How can a small helical protein cover a patch of oily side chains while also accommodating the charged groups and exposed loop backbone around it? That is the problem posed by this site on adenosylcobinamide kinase from Paenibacillus. Every structure and binding outcome here comes from computational prediction rather than measurement.

Target sequence: MKVLVTGGARSGKSTFAEQLAMRLSDQGIYIATSRIWDTEMEQRVEIHRRQRSESGFSWETVEEPLALAERLTELKRRPDIRSGRAPAVLVDCLTLWLTNHLLEEEKEEEKEQPAQSEERAEAEEAEEANSQAAGLRGSLESAMNDLEEAAADFPSPIIFVTNEVGSGIVPAYPLGRRFRDEAGRMNQRMAQLCERKFWVVSGVPVDLNKVSFAWEDL

Starting minibinder, 63 residues: SAKGLSPAEMRFIAKLSFILNIIEFADEGLTEEEFEEVLKDYLKKNFGFTREETQALLDEEAQ

Folding the sequences together gives this model.
Amino acid sequence: MKVLVTGGARSGKSTFAEQLAMRLSDQGIYIATSRIWDTEMEQRVEIHRRQRSESGFSWETVEEPLALAERLTELKRRPDIRSGRAPAVLVDCLTLWLTNHLLEEEKEEEKEQPAQSEERAEAEEAEEANSQAAGLRGSLESAMNDLEEAAADFPSPIIFVTNEVGSGIVPAYPLGRRFRDEAGRMNQRMAQLCERKFWVVSGVPVDLNKVSFAWEDL
Amino acid sequence: SAKGLSPAEMRFIAKLSFILNIIEFADEGLTEEEFEEVLKDYLKKNFGFTREETQALLDEEAQ
């Protein structure tokens, strides 16, 4: 069963996703996509420790900021993942995974196309723009395709956490606008892939499969 | 501390932190100026950036 859990910051979406995993299995695999160890990550680790002491539910933590599809493919080979008592997998979160790929693409572009603009930029702008656009779409698109393929036949319960970011602050920063646009596209693709979809607002999970519009109802 | 980071590492951390704080404060209705202050405080607390270092990185990204 593939599940998408979305919501805003502080919506309770991560708590709901963990509670869902605890209902679907006796144990979990928590895939962390964050590259920064900050206060939020410290709090999450403590929550997992408390869950084990209070309920006996345990999390195996896997850190994977970039190669999510490869990691899911490796997990499929584990005997416990293929068993009738498979752990639930929780990916927290797709939003940071996307961010990591966007920033990685910027790094690779900088290495392949060092700033010659201080030298001679005008004749090269058209050629560089075409190459950069193709590279960016190809690399990120490939990562999305690989994730969808790895997740499509995943043999145990898998929960993907993402964010709703479409109405937030979008200042005059190109990175913020690109992130919002790519996050929206990613979320739509993952919603098509997942059989169950929840929107968490103010700690209240809304089952989107039960309330969504169907064109046949028109 | 920011003193132990190369300029490239600082740009990477700032960009990642920028998106993390867009996600964190998306529903707060912050002005651009208020958001910039949030980012300055975040980078100072977690990575030791000065406010001037963060402002320079924001200026670089804005245009």
């Amino acid at each position: 069963m593939k599940v998408l859990v979305t919501g805003g910051a502080r919506s309770g979406k991560s708590t709901f996703a963990e509670q869902l995993a605890m209902r679907l299995s006796d144990q979990g695999i928590y895939i962390a996509t964050s590259r920064i160890w900050d206060t939020e990550m410290e709090q999450r680790v403590e929550i997992h420790r408390r869950q084990r002491s209070e309920s006996g539910f345990s999390w195996e933590t896997v850190e994977e900021p970039l190669a999510l599809a490869e990691r899911l493919t490796e997990l499929k080979r584990r005997p416990d993942i293929r068993s009738g008592r498979a752990p639930a997998v929780l990916v927290d979160c797709l939003t940071l995974w996307l961010t990591n790929h966007l920033l990685e693409e910027e790094k690779e572009e900088e290495k392949e196309q060092p700033a010659q603009s201080e030298e001679r930029a005008e004749a090269e702008e058209a050629e560089e723009a075409n190459s950069q656009a193709a590279g960016l779409r190809g690399s990120l698109e490939s990562a999305m395709n690989d994730l969808e393929e790895a997740a499509a036949d995943f043999p145990s319960p898998i929960i993907f956490v993402t964010n709703e970011v479409g109405s937030g602050i979008v200042p005059a920063y190109p990175l913020g606008r690109r992130f919002r646009d790519e996050a929206g596209r990613m979320n739509q693709r993952m919603a098509q892939l997942c059989e169950r979809k929840f929107w968490v607002v103010s700690g209240v999970p809304v089952d989107l499969n039960k309330v969504s519009f169907a064109w046949e109802d028109l | 501390s920011a003193k132990g980071l190369s300029p490239a590492e600082m740009r990477f951390i700032a960009k990642l932190s920028f998106i993390l704080n867009i996600i964190e404060f998306a529903d707060e209705g912050l002005t651009e100026e208020e958001f910039e202050e949030v980012l300055k405080d975040y980078l100072k607390k977690n990575f030791g950036f000065t406010r001037e270092e963060t402002q320079a990185l924001l200026d670089e990204e804005a245009q």

Each candidate is made from, and compared with, the best design so far, called the template. Residues belong to the binder unless marked as the target's.

## Candidate 1

Q: What happens to binding if we go with L16A?

A: It is predicted to improve. In helix 1, L16 rests against target I36 and L103. Alanine keeps only the contact with target I36, which F12 now reaches too. The smaller side chain may let the helix settle more comfortably. L16A joins the template.

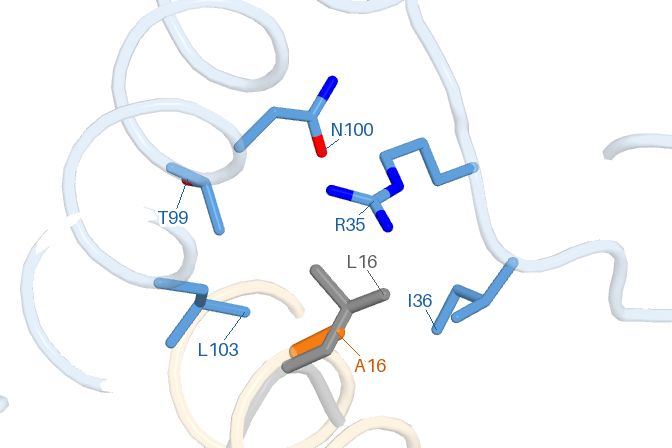
L16A, with the old side chain in gray, the new one in orange, and target residues including I36 and L103 in blue. The close-ups each come from a single predicted structure, whose polar contacts are dashed; the description keeps to bonds found in a majority of the models.

## Candidate 2

Q: Assuming the F25H variant were built, would it beat the template at binding?

A: Most likely, and by a wide predicted margin. Neither side chain at this helix 1 position touches the target steadily, so the effect seems indirect. R11 gains a salt bridge to target E110, F12 trades target R35 and I36 for target W37 and K107, and K15 leaves target L103. F25H is carried forward.

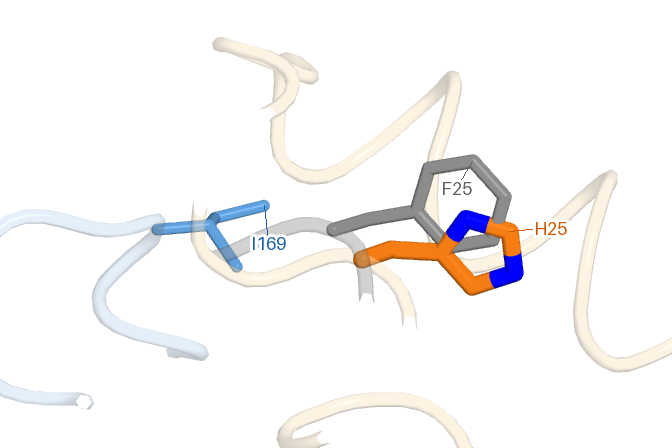
F25H, shown with target I169.

## Candidate 3

Q: Do F12L, T31Y and F47I compromise recognition of the target?

A: Yes, predicted recognition suffers badly. In helix 1, L12 holds target L103 and K107 but loses the aromatic contact that phenylalanine makes with target W37. Loop position 31 loses a faint contact with target I169, as does helix 2 position 47 with target W37. Poorer coverage of that tryptophan may matter, but the effects cannot be separated. The template stays.

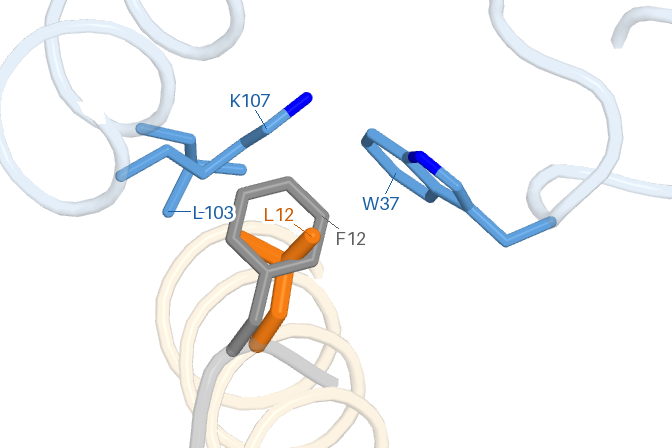
F12L, shown with target W37, L103 and K107.

## Candidate 4

Q: Any binding penalty from I19G?

A: Yes, a heavy predicted penalty. I19 reaches from helix 1 into a largely hydrophobic patch formed by target T99, L103, L175 and F179. Glycine only grazes target T99, and the binder shifts, breaking the R11 salt bridge. Removing the side chain probably leaves the patch unfilled, so we keep I19.

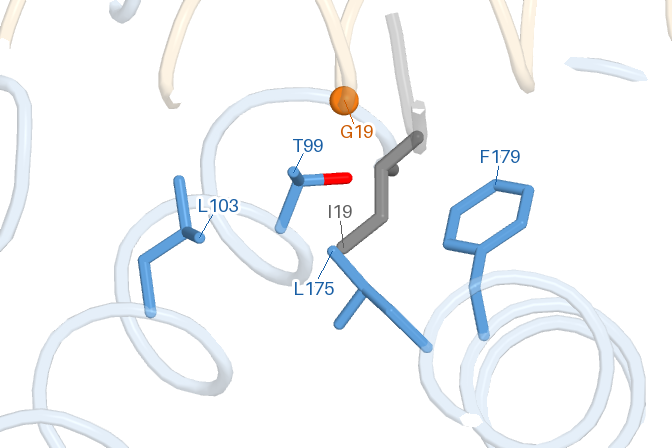
I19G, shown with target T99, L103, L175 and F179.

## Candidate 5

Q: Could you say whether F18V, E32Q and E61M together are favourable for binding?

A: Yes, they are predicted to be favourable. In helix 2, E32 only skims a target loop, whereas Q32 hydrogen-bonds to the backbone of target A172 and to target Y173. Glutamine can donate hydrogen bonds, which charged glutamate cannot.

In helix 1, V18 keeps target Y173 but gives up target P171, L175 and G176. In helix 3, M61 loses glutamate's hydrogen bond to the backbone of target L175. Meanwhile, I22 gains target G176 and F35 gains target Y173. No single mutation can take the credit, and all three join the template.

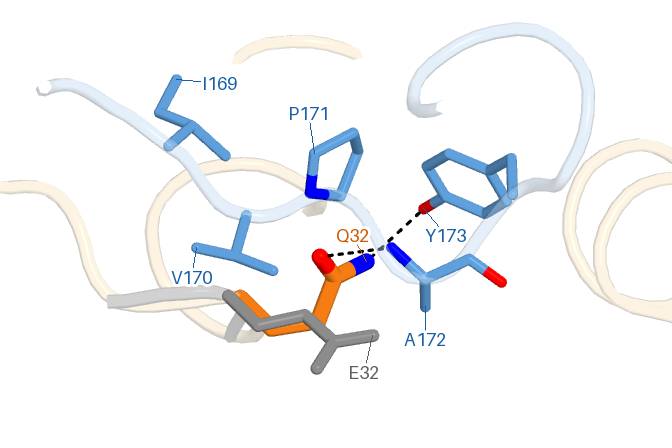
E32Q, shown with target I169 through Y173.

## Candidate 6

Q: Is D27G with Q32E and M61E something I'd regret ordering?

A: Probably; predicted binding gets worse. E32 still lies against target A172 but lacks glutamine's hydrogen bonds. Loop position 27 moves its faint contacts from target G8 and A9 to target S167 and G168, while position 61 stays marginal. The lost hydrogen bonds are a plausible cause, though not an isolated one. The template stands.

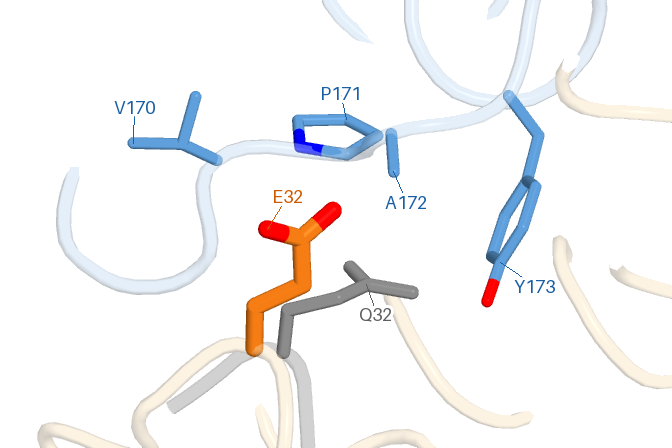
Q32E, shown with target V170 through Y173.

## Candidate 7

Q: What happens to binding if we go with L39M?

A: It is predicted to get much weaker. In helix 2, L39 just brushes target Y173, and methionine makes no lasting contact. That small difference hardly explains the result. Elsewhere, R11 loses its salt bridge and K15 its packing against target E106 and L175, so leucine may help position the helices. L39 stays.

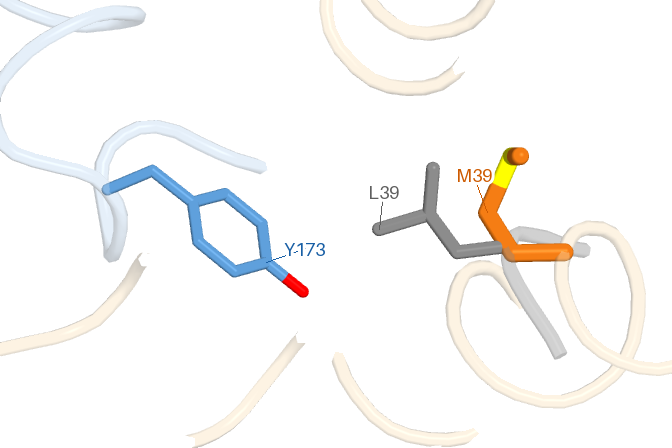
L39M, shown with target Y173.

## Candidate 8

Q: If the K15V variant were built, would it beat the template?

A: Probably not; it is expected to fall far short. From helix 1, K15 lies against target L175 and forms salt bridges with target E106 and E110. Valine has neither the reach nor the charge, which may be why this candidate cannot be placed reliably on the target. We keep K15.

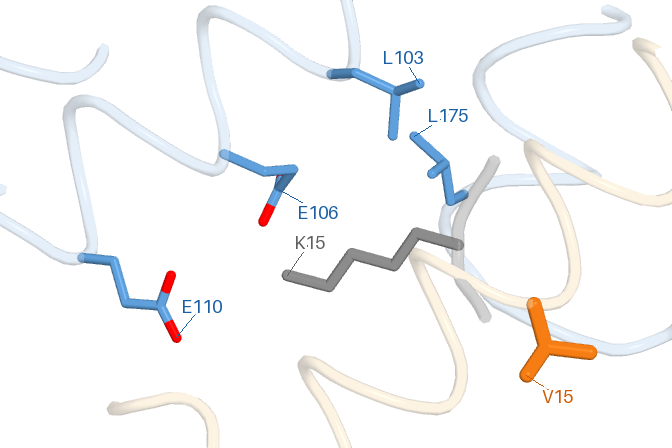
K15V, shown with target L103, E106, E110 and L175.

## Candidate 9

Q: Do L30I, L39K and L58F compromise recognition?

A: Yes, severely, according to the prediction. Loop position 30 still grazes target I169, and position 58 in helix 3 still meets target Y173. K39 goes beyond leucine's light touch to hydrogen-bond with that tyrosine, while Q32 exchanges its bonds to target A172 and Y173 for one to the backbone of target V170. Lysine may displace glutamine, but the other mutations could contribute. None is kept.

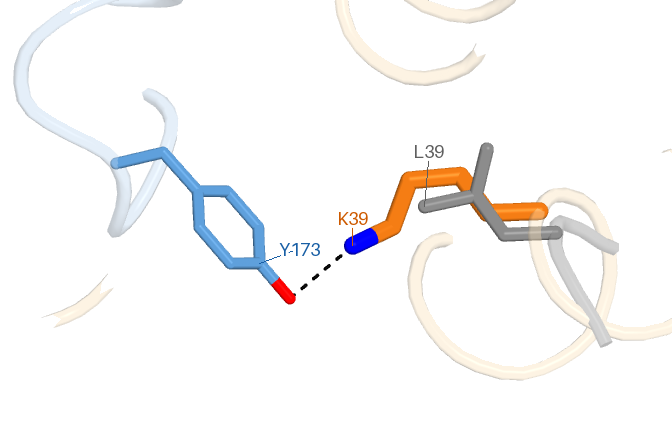
L39K, shown with target Y173.

## Candidate 10

Q: Any binding penalty from F35R?

A: Yes, a large computed penalty. F35 in helix 2 sits against target I169 and Y173, whereas arginine scarcely reaches the former and misses the latter. R11, F12 and K15 also lose contacts. A flexible, charged side chain seems a poor substitute for a ring on this surface. F35 remains.

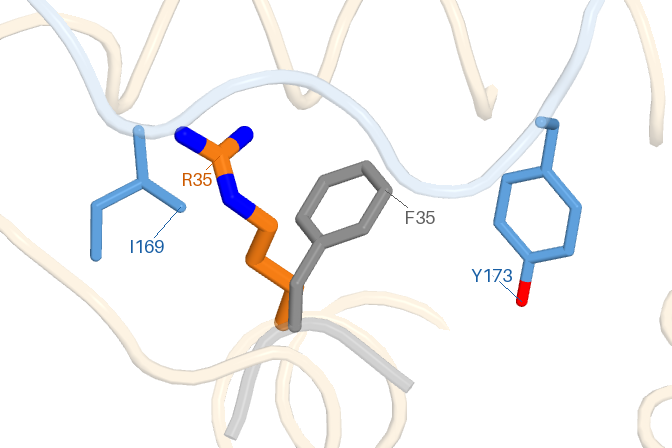
F35R, shown with target I169 and Y173.

## Candidate 11

Q: Could you say whether E28D is favourable for binding?

A: It is predicted to be about neutral. Either acid at this loop position forms a salt bridge with target R10, suggesting that the pairing tolerates a shorter side chain. The template keeps E28.

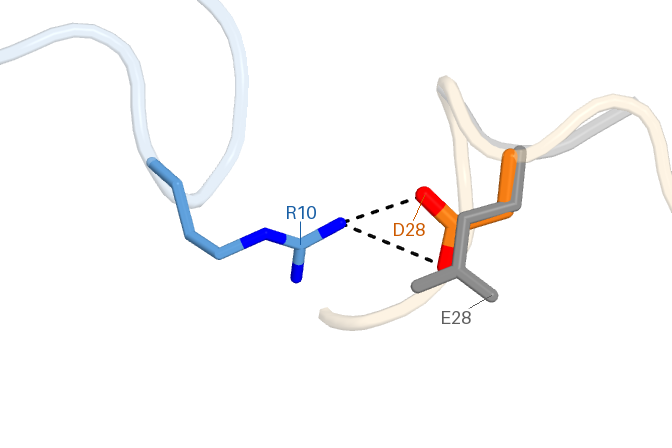
E28D, shown with target R10.

## Candidate 12

Q: Would I regret ordering H25M with Q32F and M61F?

A: Probably; modelled binding gets far worse. F32 lies against target A172 and Y173 but cannot make glutamine's hydrogen bonds. F61 meets target Y173 more firmly than methionine does, and position 25 still has no steady partner. Losing those bonds, or histidine's apparent indirect benefit, could outweigh the added packing. The template is unchanged.

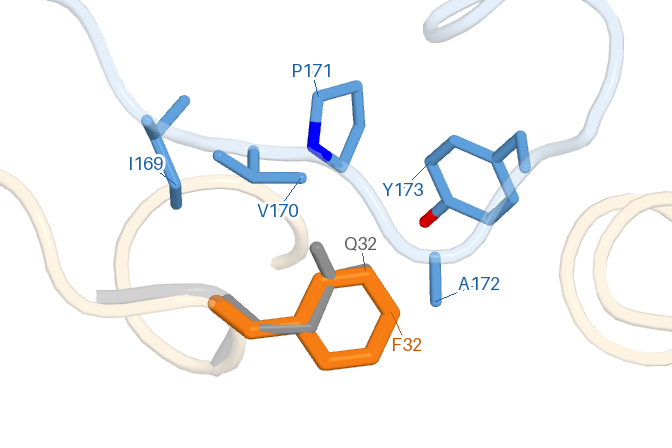
Q32F, shown with target I169 through Y173.

## Candidate 13

Q: What happens to binding with D27I?

A: It is predicted to weaken sharply, and no dependable binding arrangement emerges. D27 only brushes target G8 and A9, so its contacts leave this unexplained. A branched hydrophobic residue may suit the binder's loop poorly. D27 stays.

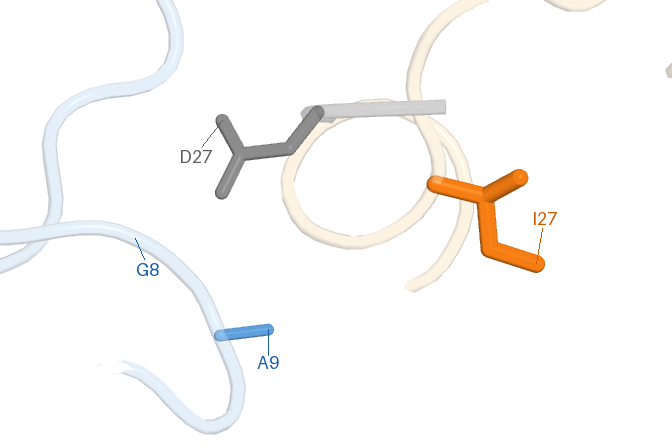
D27I, with the variant laid onto the template's pose beside target G8 and A9.

## Candidate 14

Q: Assuming the L20F variant were built, would it beat the template?

A: Probably not; they are predicted to be about even. In helix 1, L20 contacts target W37, while phenylalanine contacts target M41 instead. This looks like an even exchange of hydrophobic partners, and we keep L20.

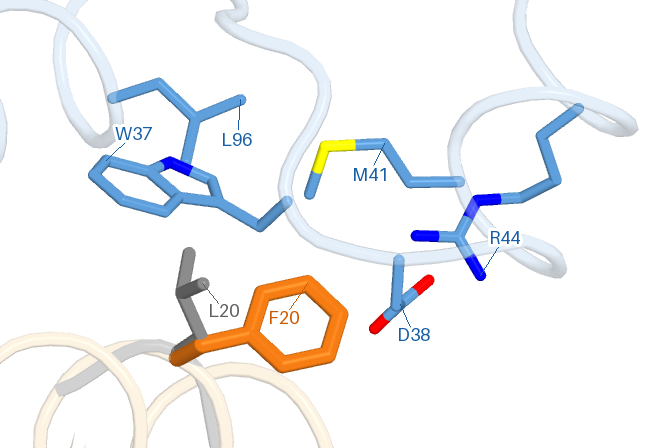
L20F, shown with target residues including W37 and M41.

## Candidate 15

Q: Do A16I, L30F and E36W compromise recognition?

A: Yes, predicted recognition is far poorer, and the binder sits differently. A16 touches target W37 and L103, but I16 lands on target T99, L175 and F179, which I19 covers in the template. F30 loses the light contact with target I169, and W36 in helix 2 loses glutamate's hydrogen bond to target Y173. Crowding at position 16 would fit the L16A result, but it is not isolated here. None is kept.

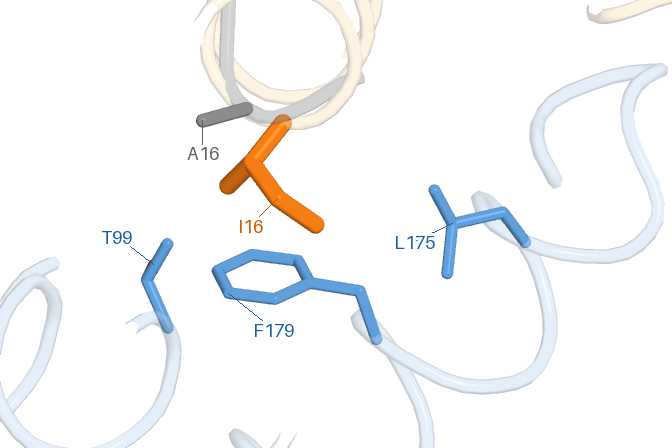
A16I, with the old binder laid onto the new pose beside target T99, L175 and F179.

## What the target wants

The best design is candidate 5, which carries L16A, F18V, F25H, E32Q and E61M and is predicted to bind far better than the start.

Its sequence: SAKGLSPAEMRFIAKASVILNIIEHADEGLTQEEFEEVLKDYLKKNFGFTREETQALLDEMAQ

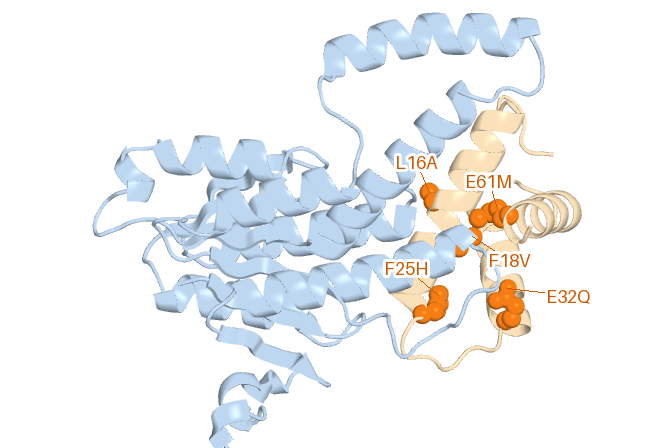
The final complex, with the target in pale blue, the binder in pale orange, and side chains that differ from the start as orange spheres.

The predictions favour a hydrophobic face on helix 1, with I19 filling the patch around target L175 and F179, supported by I22 and I23. A small residue at 16 suits this face, and F12 lies against target W37. Complementary charges flank it: K15 and R11 meet the target's E106 and E110 region, while E24 and an acid at 28 meet target R10.

Around target Y173, the predictions favour the ring of F35 and, less certainly, hydrogen-bonding side chains at 32 and 36. They also favour H25, D27 and L39, although these make little or no contact. Position 20 accepts leucine or phenylalanine. The changes they disfavour include removing the side chain at 19, swapping lysine for valine at 15, placing arginine at 35, and putting isoleucine at 27 or methionine at 39.